Researcher: One residue stands out at this site on the target, a GNAT-family N-acetyltransferase from Actinomycetes: an arginine, the only clearly positive side chain in a patch that holds several acids. What surrounds it, and what are we starting from?

Target sequence: MTQFREARPGDFEHIMRLYRQLHPGDPVLHDGSDAAAFAQILGSPGLHLFVLEAEEAIVATTYLNLIPNLTRSVSPYAVIENVVVEETLRGTGLGKQIMAGTLQAAWDAGCYKAMLQTGSRTPATHAFYRACGFSPDAKTAYLARPS

Starting binder sequence: DERRRERIEAAAEEALRAVAARFGARELRVRDRQLKESGGILTLVLFLELETAAGRRDVIAGLAVDEDARVLEAYMIFYDDERGLYSDERIELE

Here is the predicted structure of the unmutated complex.
Amino acid sequence: MTQFREARPGDFEHIMRLYRQLHPGDPVLHDGSDAAAFAQILGSPGLHLFVLEAEEAIVATTYLNLIPNLTRSVSPYAVIENVVVEETLRGTGLGKQIMAGTLQAAWDAGCYKAMLQTGSRTPATHAFYRACGFSPDAKTAYLARPS
Amino acid sequence: DERRRERIEAAAEEALRAVAARFGARELRVRDRQLKESGGILTLVLFLELETAAGRRDVIAGLAVDEDARVLEAYMIFYDDERGLYSDERIELE
């Protein structure tokens, strides 16, 4: 059975392992900035790392960002990032399971919406997000980068 | 609540002694601390500076306490000289 829960201090190396699957081109860091960022997220009220634990293994993770907001009756909104499922367990429903828990946490916090973005054009990725309840046509995204 | 705060503070004191012992620290200073409650779990993150015979060392300690004021876990994150990167290790509490 799987358990949805907030990340704990002992999950650091397990989460970083999953992130290397998500972004295999990212450099391996040795200066401790990853450990410091992980610790900051664990201690920050509006930031939530979630995991699915199965048989003492971390098999999926999401990163929920709760953003305070002064409109929509002072309702916060959420941005979800870094969605990853253990590559050998994809297609088994774990992604939908962790996303359902992540969205429920956003609703429990009073968010009036939750958003994510994907650069993937594969039909499977888009089918997955639609199955999780996201609409691809709700907004137009604009992206800017530093000069 | 007050009961969970008292428990996590007591566990933190134990954890600090264990961390100091683990590295043979002559002195330990808490540089910063963060306390968060989410989903019924109270989490305390401590940013530590240790003075050891081998020099200064930075350690991150994290503790979690559940709704029943039970300590769920205590871990430290530190630079692992053998691996050349930061690693986590369980802190054994009494």

Modeller: That arginine is R8, in a loop just before the target helix that carries P9, F12 and E13. Beside it, a second helix offers a greasy face: A35, F38, A39 and L42. The starting binder, a 94-residue minibinder, lays a β-sheet across both. Its E73 and Y75 sit near R8, P9 and G10, its V45, F47, I60 and I77 cover the greasy helix, and its K36 reaches the end of that helix. Every structure and every ranking here is computed, and no experiment has tested any of them.

Researcher: Start on strand 5 of the binder, with D88A. An acid becomes a small nonpolar residue. What happens?

Modeller: The variant ranks better and becomes the incumbent. D88 hydrogen-bonds to E13 of the target through its backbone and its side chain, but it also sets a negative charge close to E13's own. A88 hardly contacts E13, while neighbouring S87 picks up a hydrogen bond to it. Relief from the repulsion between like charges probably outweighs the lost contacts.

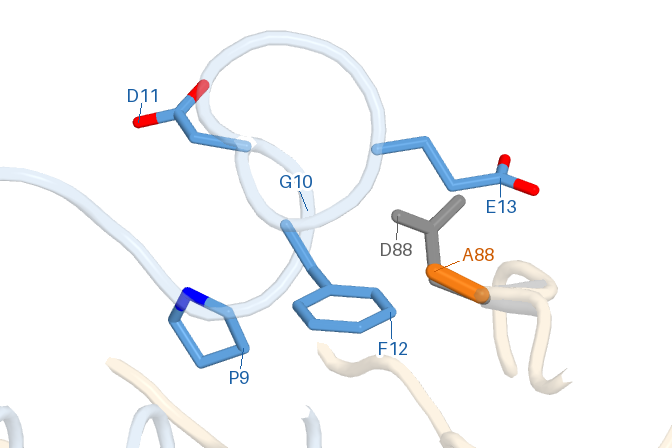
D88A on the binder, with the old side chain in gray, the new one in orange and target residues P9, G10, D11, F12 and E13 in blue. Dashes in these pictures mark polar contacts in a single prediction; only those that persist from model to model count as bonds in the text.

Researcher: Next is L35E on strand 1, a greasy side chain exchanged for a charged one.

Modeller: This variant also ranks better, so E35 is carried forward. The contacts don't say why. L35 only grazes G43 of the target, and E35 only grazes G43 and P45. The S87 hydrogen bond to E13 even disappears. Position 35 is at the margin of the interface, and the gain has no clear source there.

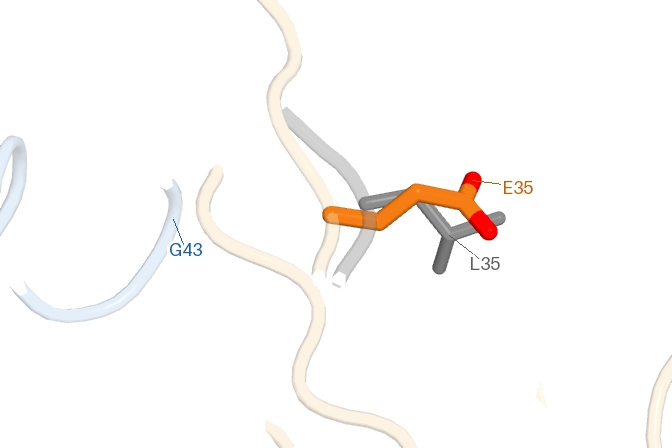
L35E on the binder, near target residue G43.

Researcher: One residue along, K36L keeps a fairly long side chain but drops the charge.

Modeller: It ranks far worse, and the incumbent stays. K36 forms a salt bridge with E6 of the target and hydrogen-bonds to the backbone of I41, L42, S44 and L47, where the greasy helix ends. With L36, the model finds no bound arrangement it can trust, so there are no new contacts to compare. The likely reason is that leucine can neither pair with an acid nor hydrogen-bond to that backbone.

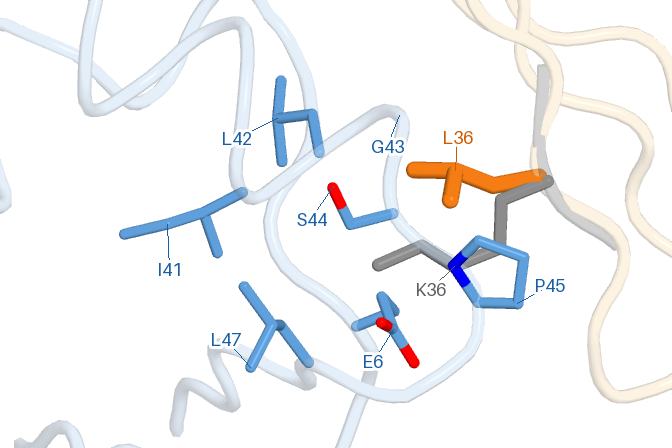
K36L laid onto the earlier design's pose, with target residues E6, I41, L42, G43, S44, P45 and L47.

Researcher: On strand 3, I60V trims a nonpolar side chain by a single carbon. Does that matter?

Modeller: It ranks far worse, and I60 stays. I60 rests against A35 and A39 of the target's greasy helix. V60 is just as nonpolar but smaller, and the predicted complex is no longer reliable. Lost packing may contribute, but the contacts alone don't account for so large a drop from so small a mutation.

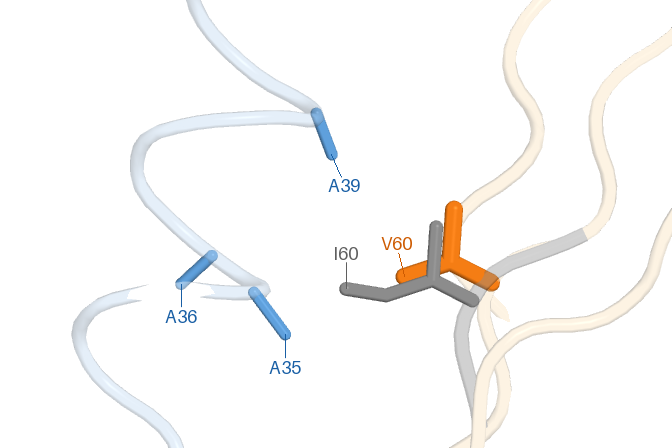
I60V on the binder, with target residues A35, A36 and A39.

Researcher: Then V45T on strand 2. The two side chains are nearly the same size, but threonine carries a hydroxyl.

Modeller: Far worse again, so V45 stays in the incumbent. It packs against A39 and L42 of the target, both nonpolar. With T45, the prediction no longer gives a dependable complex. Since size barely changes, the likeliest problem is a polar group facing a greasy surface.

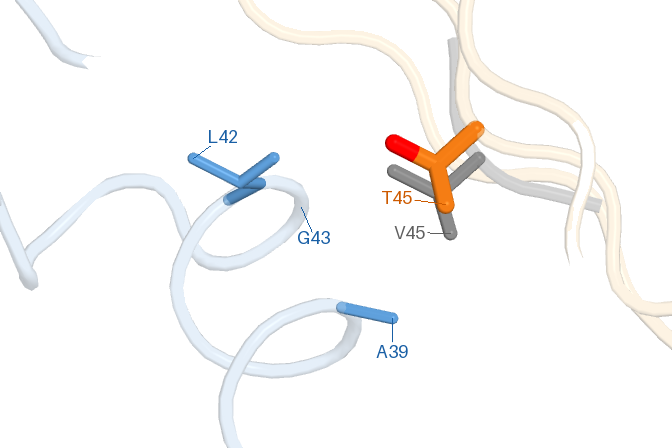
V45T on the binder, with target residues A39, L42 and G43.

Researcher: Back to the arginine. E73D, on strand 4, keeps the negative charge and shortens the side chain.

Modeller: The variant ranks better, and D73 joins the incumbent. E73 packs against R8 and hydrogen-bonds to the backbone of G10. D73 keeps both contacts and adds P9, while L72 beside it now leans on R8 too. The shorter acid seems to fit more closely here without giving up the charge that suits an arginine.

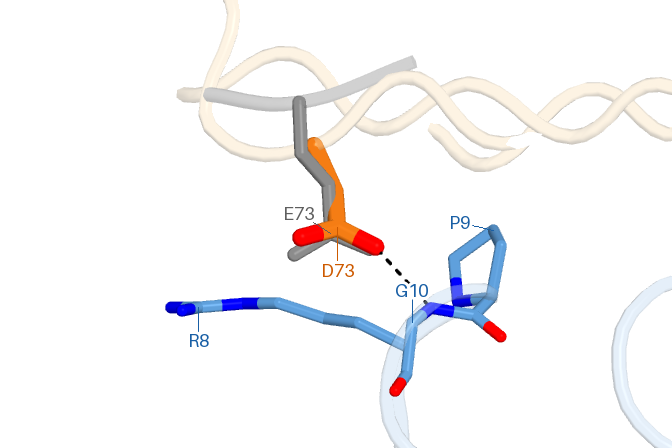
E73D on the binder, with target residues R8, P9 and G10.

Researcher: Now two mutations together, F47Y+L72I: one adds a hydroxyl to an aromatic ring on strand 2, the other reshapes a nonpolar side chain on strand 4.

Modeller: The pair ranks about the same, so the incumbent is unchanged. Y47 still packs against A39 of the target, and I72 still packs against R8. Each replacement resembles the original in size and keeps its partner, which fits the flat result, though small opposing effects could be hidden in the pair.

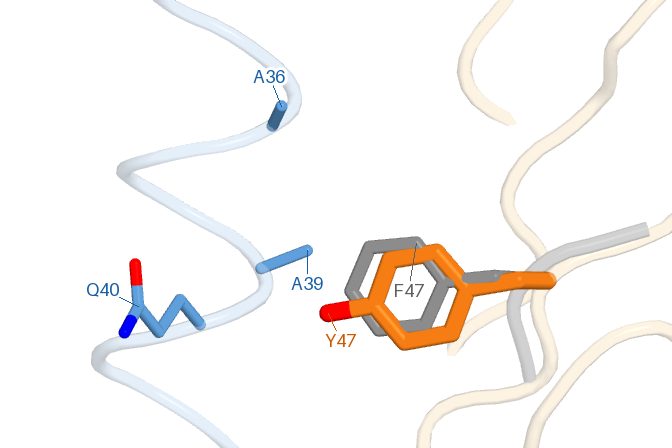
F47Y on the binder, with target residues A36, A39 and Q40.

Researcher: L85G, on strand 5, removes a whole side chain.

Modeller: It ranks far worse, and L85 stays. Yet L85 makes only glancing contact with V28, L29 and H30 of the target, so lost contacts can't explain the collapse in the prediction. Glycine is very flexible, and it may weaken the binder's own strand.

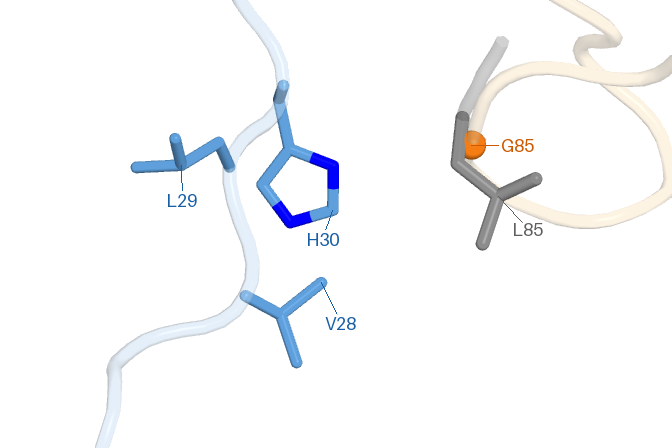
L85G on the binder, with target residues V28, L29 and H30.

Researcher: Position 45 again, this time V45M: longer, flexible and still nonpolar.

Modeller: That ranks better, and M45 replaces V45 in the incumbent. The new side chain keeps A39 and L42 of the target and also reaches P9, so it touches both helices. Extra nonpolar surface against nonpolar partners is the probable benefit, in keeping with the poor showing of threonine here.

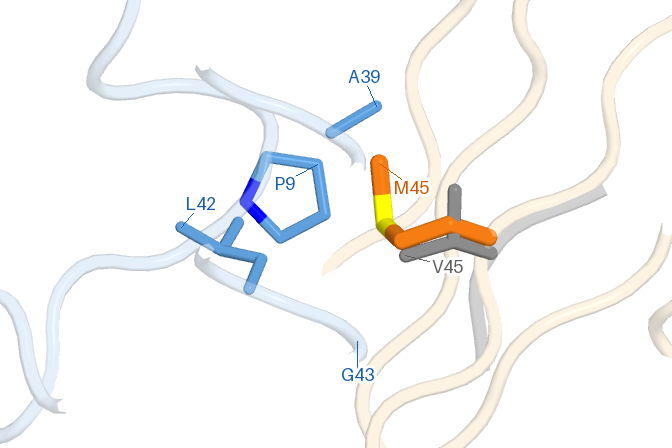
V45M on the binder, with target residues P9, A39, L42 and G43.

Researcher: Another pair, Q34Y+Y86T. An aromatic ring arrives on strand 1 and another leaves strand 5.

Modeller: Together they rank better, and both are carried forward. Q34 packs against G43 of the target; Y34 covers G43 and Q40. Y86 packs against D31, G32 and A35; T86 instead touches F12 and D34 and hydrogen-bonds to D34. Elsewhere, D73 gains a salt bridge with R8, F47 reaches A36 and I77 reaches A35, while G84 loses a backbone hydrogen bond to H30. A small hydroxyl beside an acid makes chemical sense, but nothing here separates the two mutations, so neither can claim the gain.

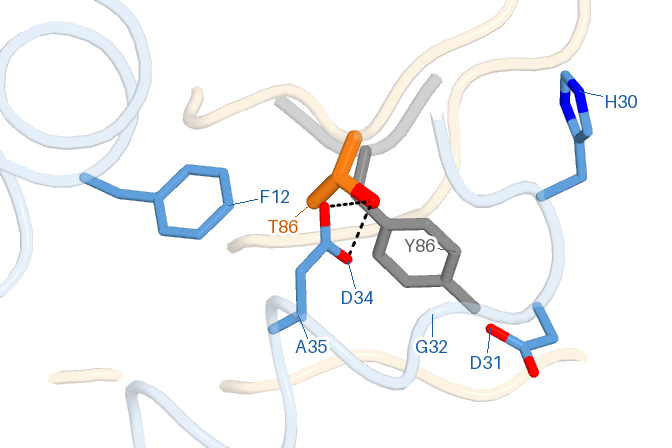
Y86T on the binder, with target residues F12, H30, D31, G32, D34 and A35.

Researcher: S87V is also on strand 5, with a small polar residue giving way to a nonpolar one.

Modeller: It ranks about the same, and S87 stays. S87 scarcely meets E13 of the target, whereas V87 packs against it. More contact brings no predicted advantage, perhaps because a nonpolar side chain has little to offer a charged one.

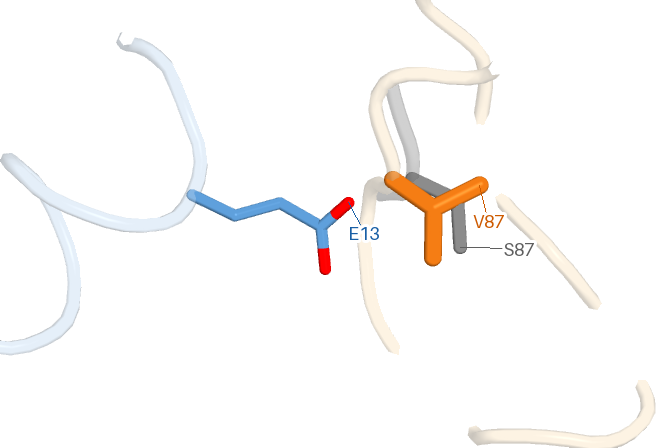
S87V on the binder, with target residue E13.

Researcher: Y75W, on strand 4, trades one aromatic residue for a larger one.

Modeller: No real change in rank, so Y75 remains. Both side chains pack against P9 and G10 of the target, and with W75 in place, A88 also packs against E13. A flat aromatic surface seems to be what matters at this spot, and the extra size adds nothing visible.

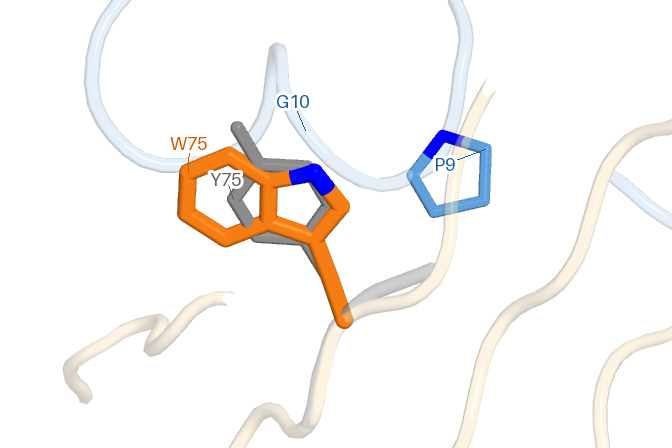
Y75W on the binder, with target residues P9 and G10.

Researcher: T86S takes one methyl group off the threonine on strand 5.

Modeller: The two rank about the same, and the incumbent keeps T86. S86 still packs against F12 of the target and still hydrogen-bonds to D34, but no longer packs against D34. The shared hydroxyl probably explains why they are so close.

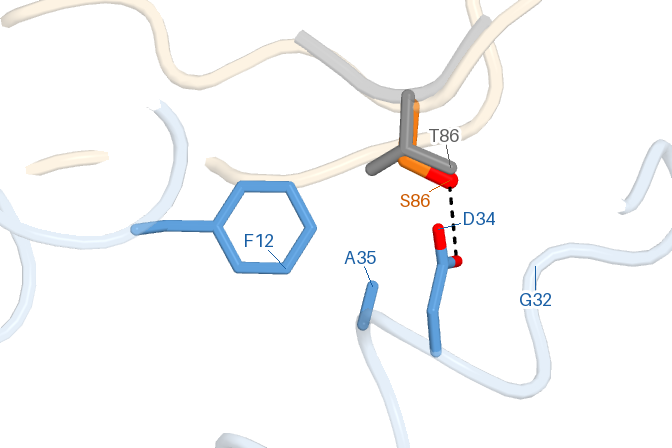
T86S on the binder, with target residues F12, G32, D34 and A35.

Researcher: Position 45 once more. M45F swaps a flexible nonpolar side chain for a rigid aromatic one.

Modeller: It ranks worse, and M45 stays. F45 touches the same target residues as M45: P9, F38, A39 and L42. There are even gains nearby, with T43 meeting P9, I60 meeting A36 and A88 meeting E13. But Y34 loses G43, and K36 loses its hydrogen bond to the backbone of I41. The stiffer ring may fit less easily among its neighbours.

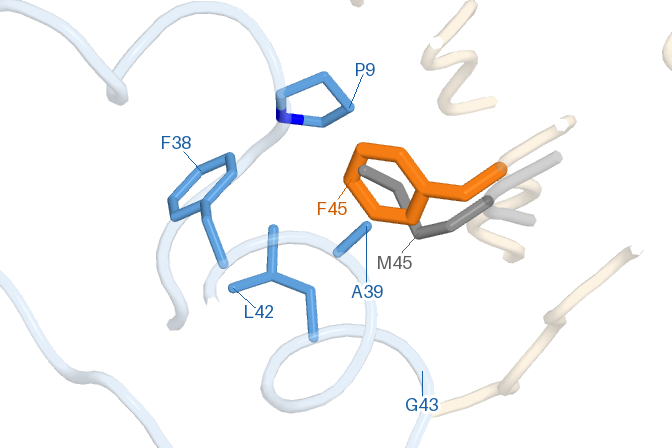
M45F on the binder, with target residues P9, F38, A39, L42 and G43.

Researcher: And A64D+G84L, which puts an acid on strand 3 and a bulky nonpolar residue on strand 5?

Modeller: The pair ranks far worse, so the incumbent stands. D64 does pack against R8 of the target, and L84 makes a backbone hydrogen bond to H30. In exchange, D73 loses its salt bridge with R8, L72 loses its contact there, and K36 loses its bond to I41. A second acid may disturb the pairing of R8 with D73, but the two mutations can't be told apart.

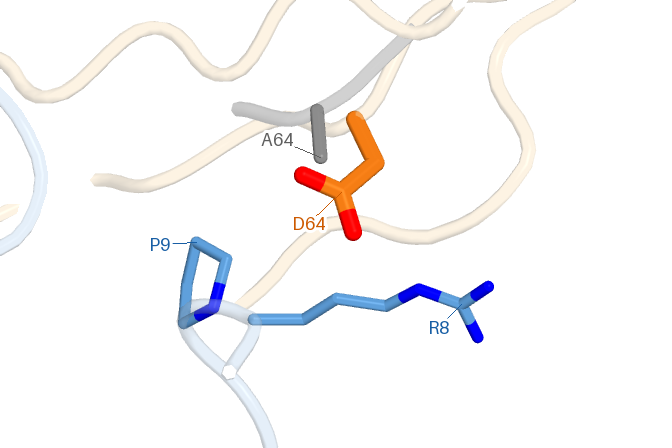
A64D on the binder, with target residues R8 and P9.

Researcher: So which design ends up on top?

Modeller: The incumbent that carries Q34Y, L35E, V45M, E73D, Y86T and D88A. It ranks far better than the starting binder, and its modelled interface is confident.

Final binder sequence: DERRRERIEAAAEEALRAVAARFGARELRVRDRYEKESGGILTLMLFLELETAAGRRDVIAGLAVDEDARVLDAYMIFYDDERGLTSAERIELE

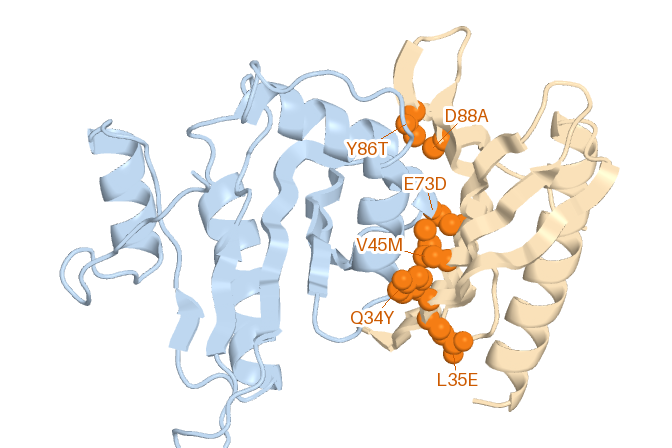
The whole final complex, with the target in pale blue, the binder in pale orange and the side chains that differ from the start as orange spheres.

Researcher: What does this target want from a binder, then?

Modeller: The predictions favor matching each part of the site with its own chemistry. At the end of the greasy helix, keep K36, which hydrogen-bonds to exposed backbone; leucine fails there. Along A35, F38, A39 and L42, use nonpolar side chains that fit: methionine at 45, ahead of valine and phenylalanine, with threonine to be avoided; isoleucine rather than valine at 60; and phenylalanine or tyrosine at 47.

Around R8, P9 and G10, the predictions favor a short acid at 73 and an aromatic residue at 75, where tyrosine and tryptophan do equally well. Near D34, threonine or serine at 86 serves, though the gain that came with threonine is shared with tyrosine at 34. Near E13, avoid an acid at 88; alanine is the better choice. R83 forms a salt bridge with E13 in the final model, but no variant tests it.

Finally, look beyond direct contacts. L85 hardly meets the target, yet glycine there is predicted to be very costly. The value of E35 remains unexplained, and the failure of A64D+G84L warns against that pair without saying which half is to blame.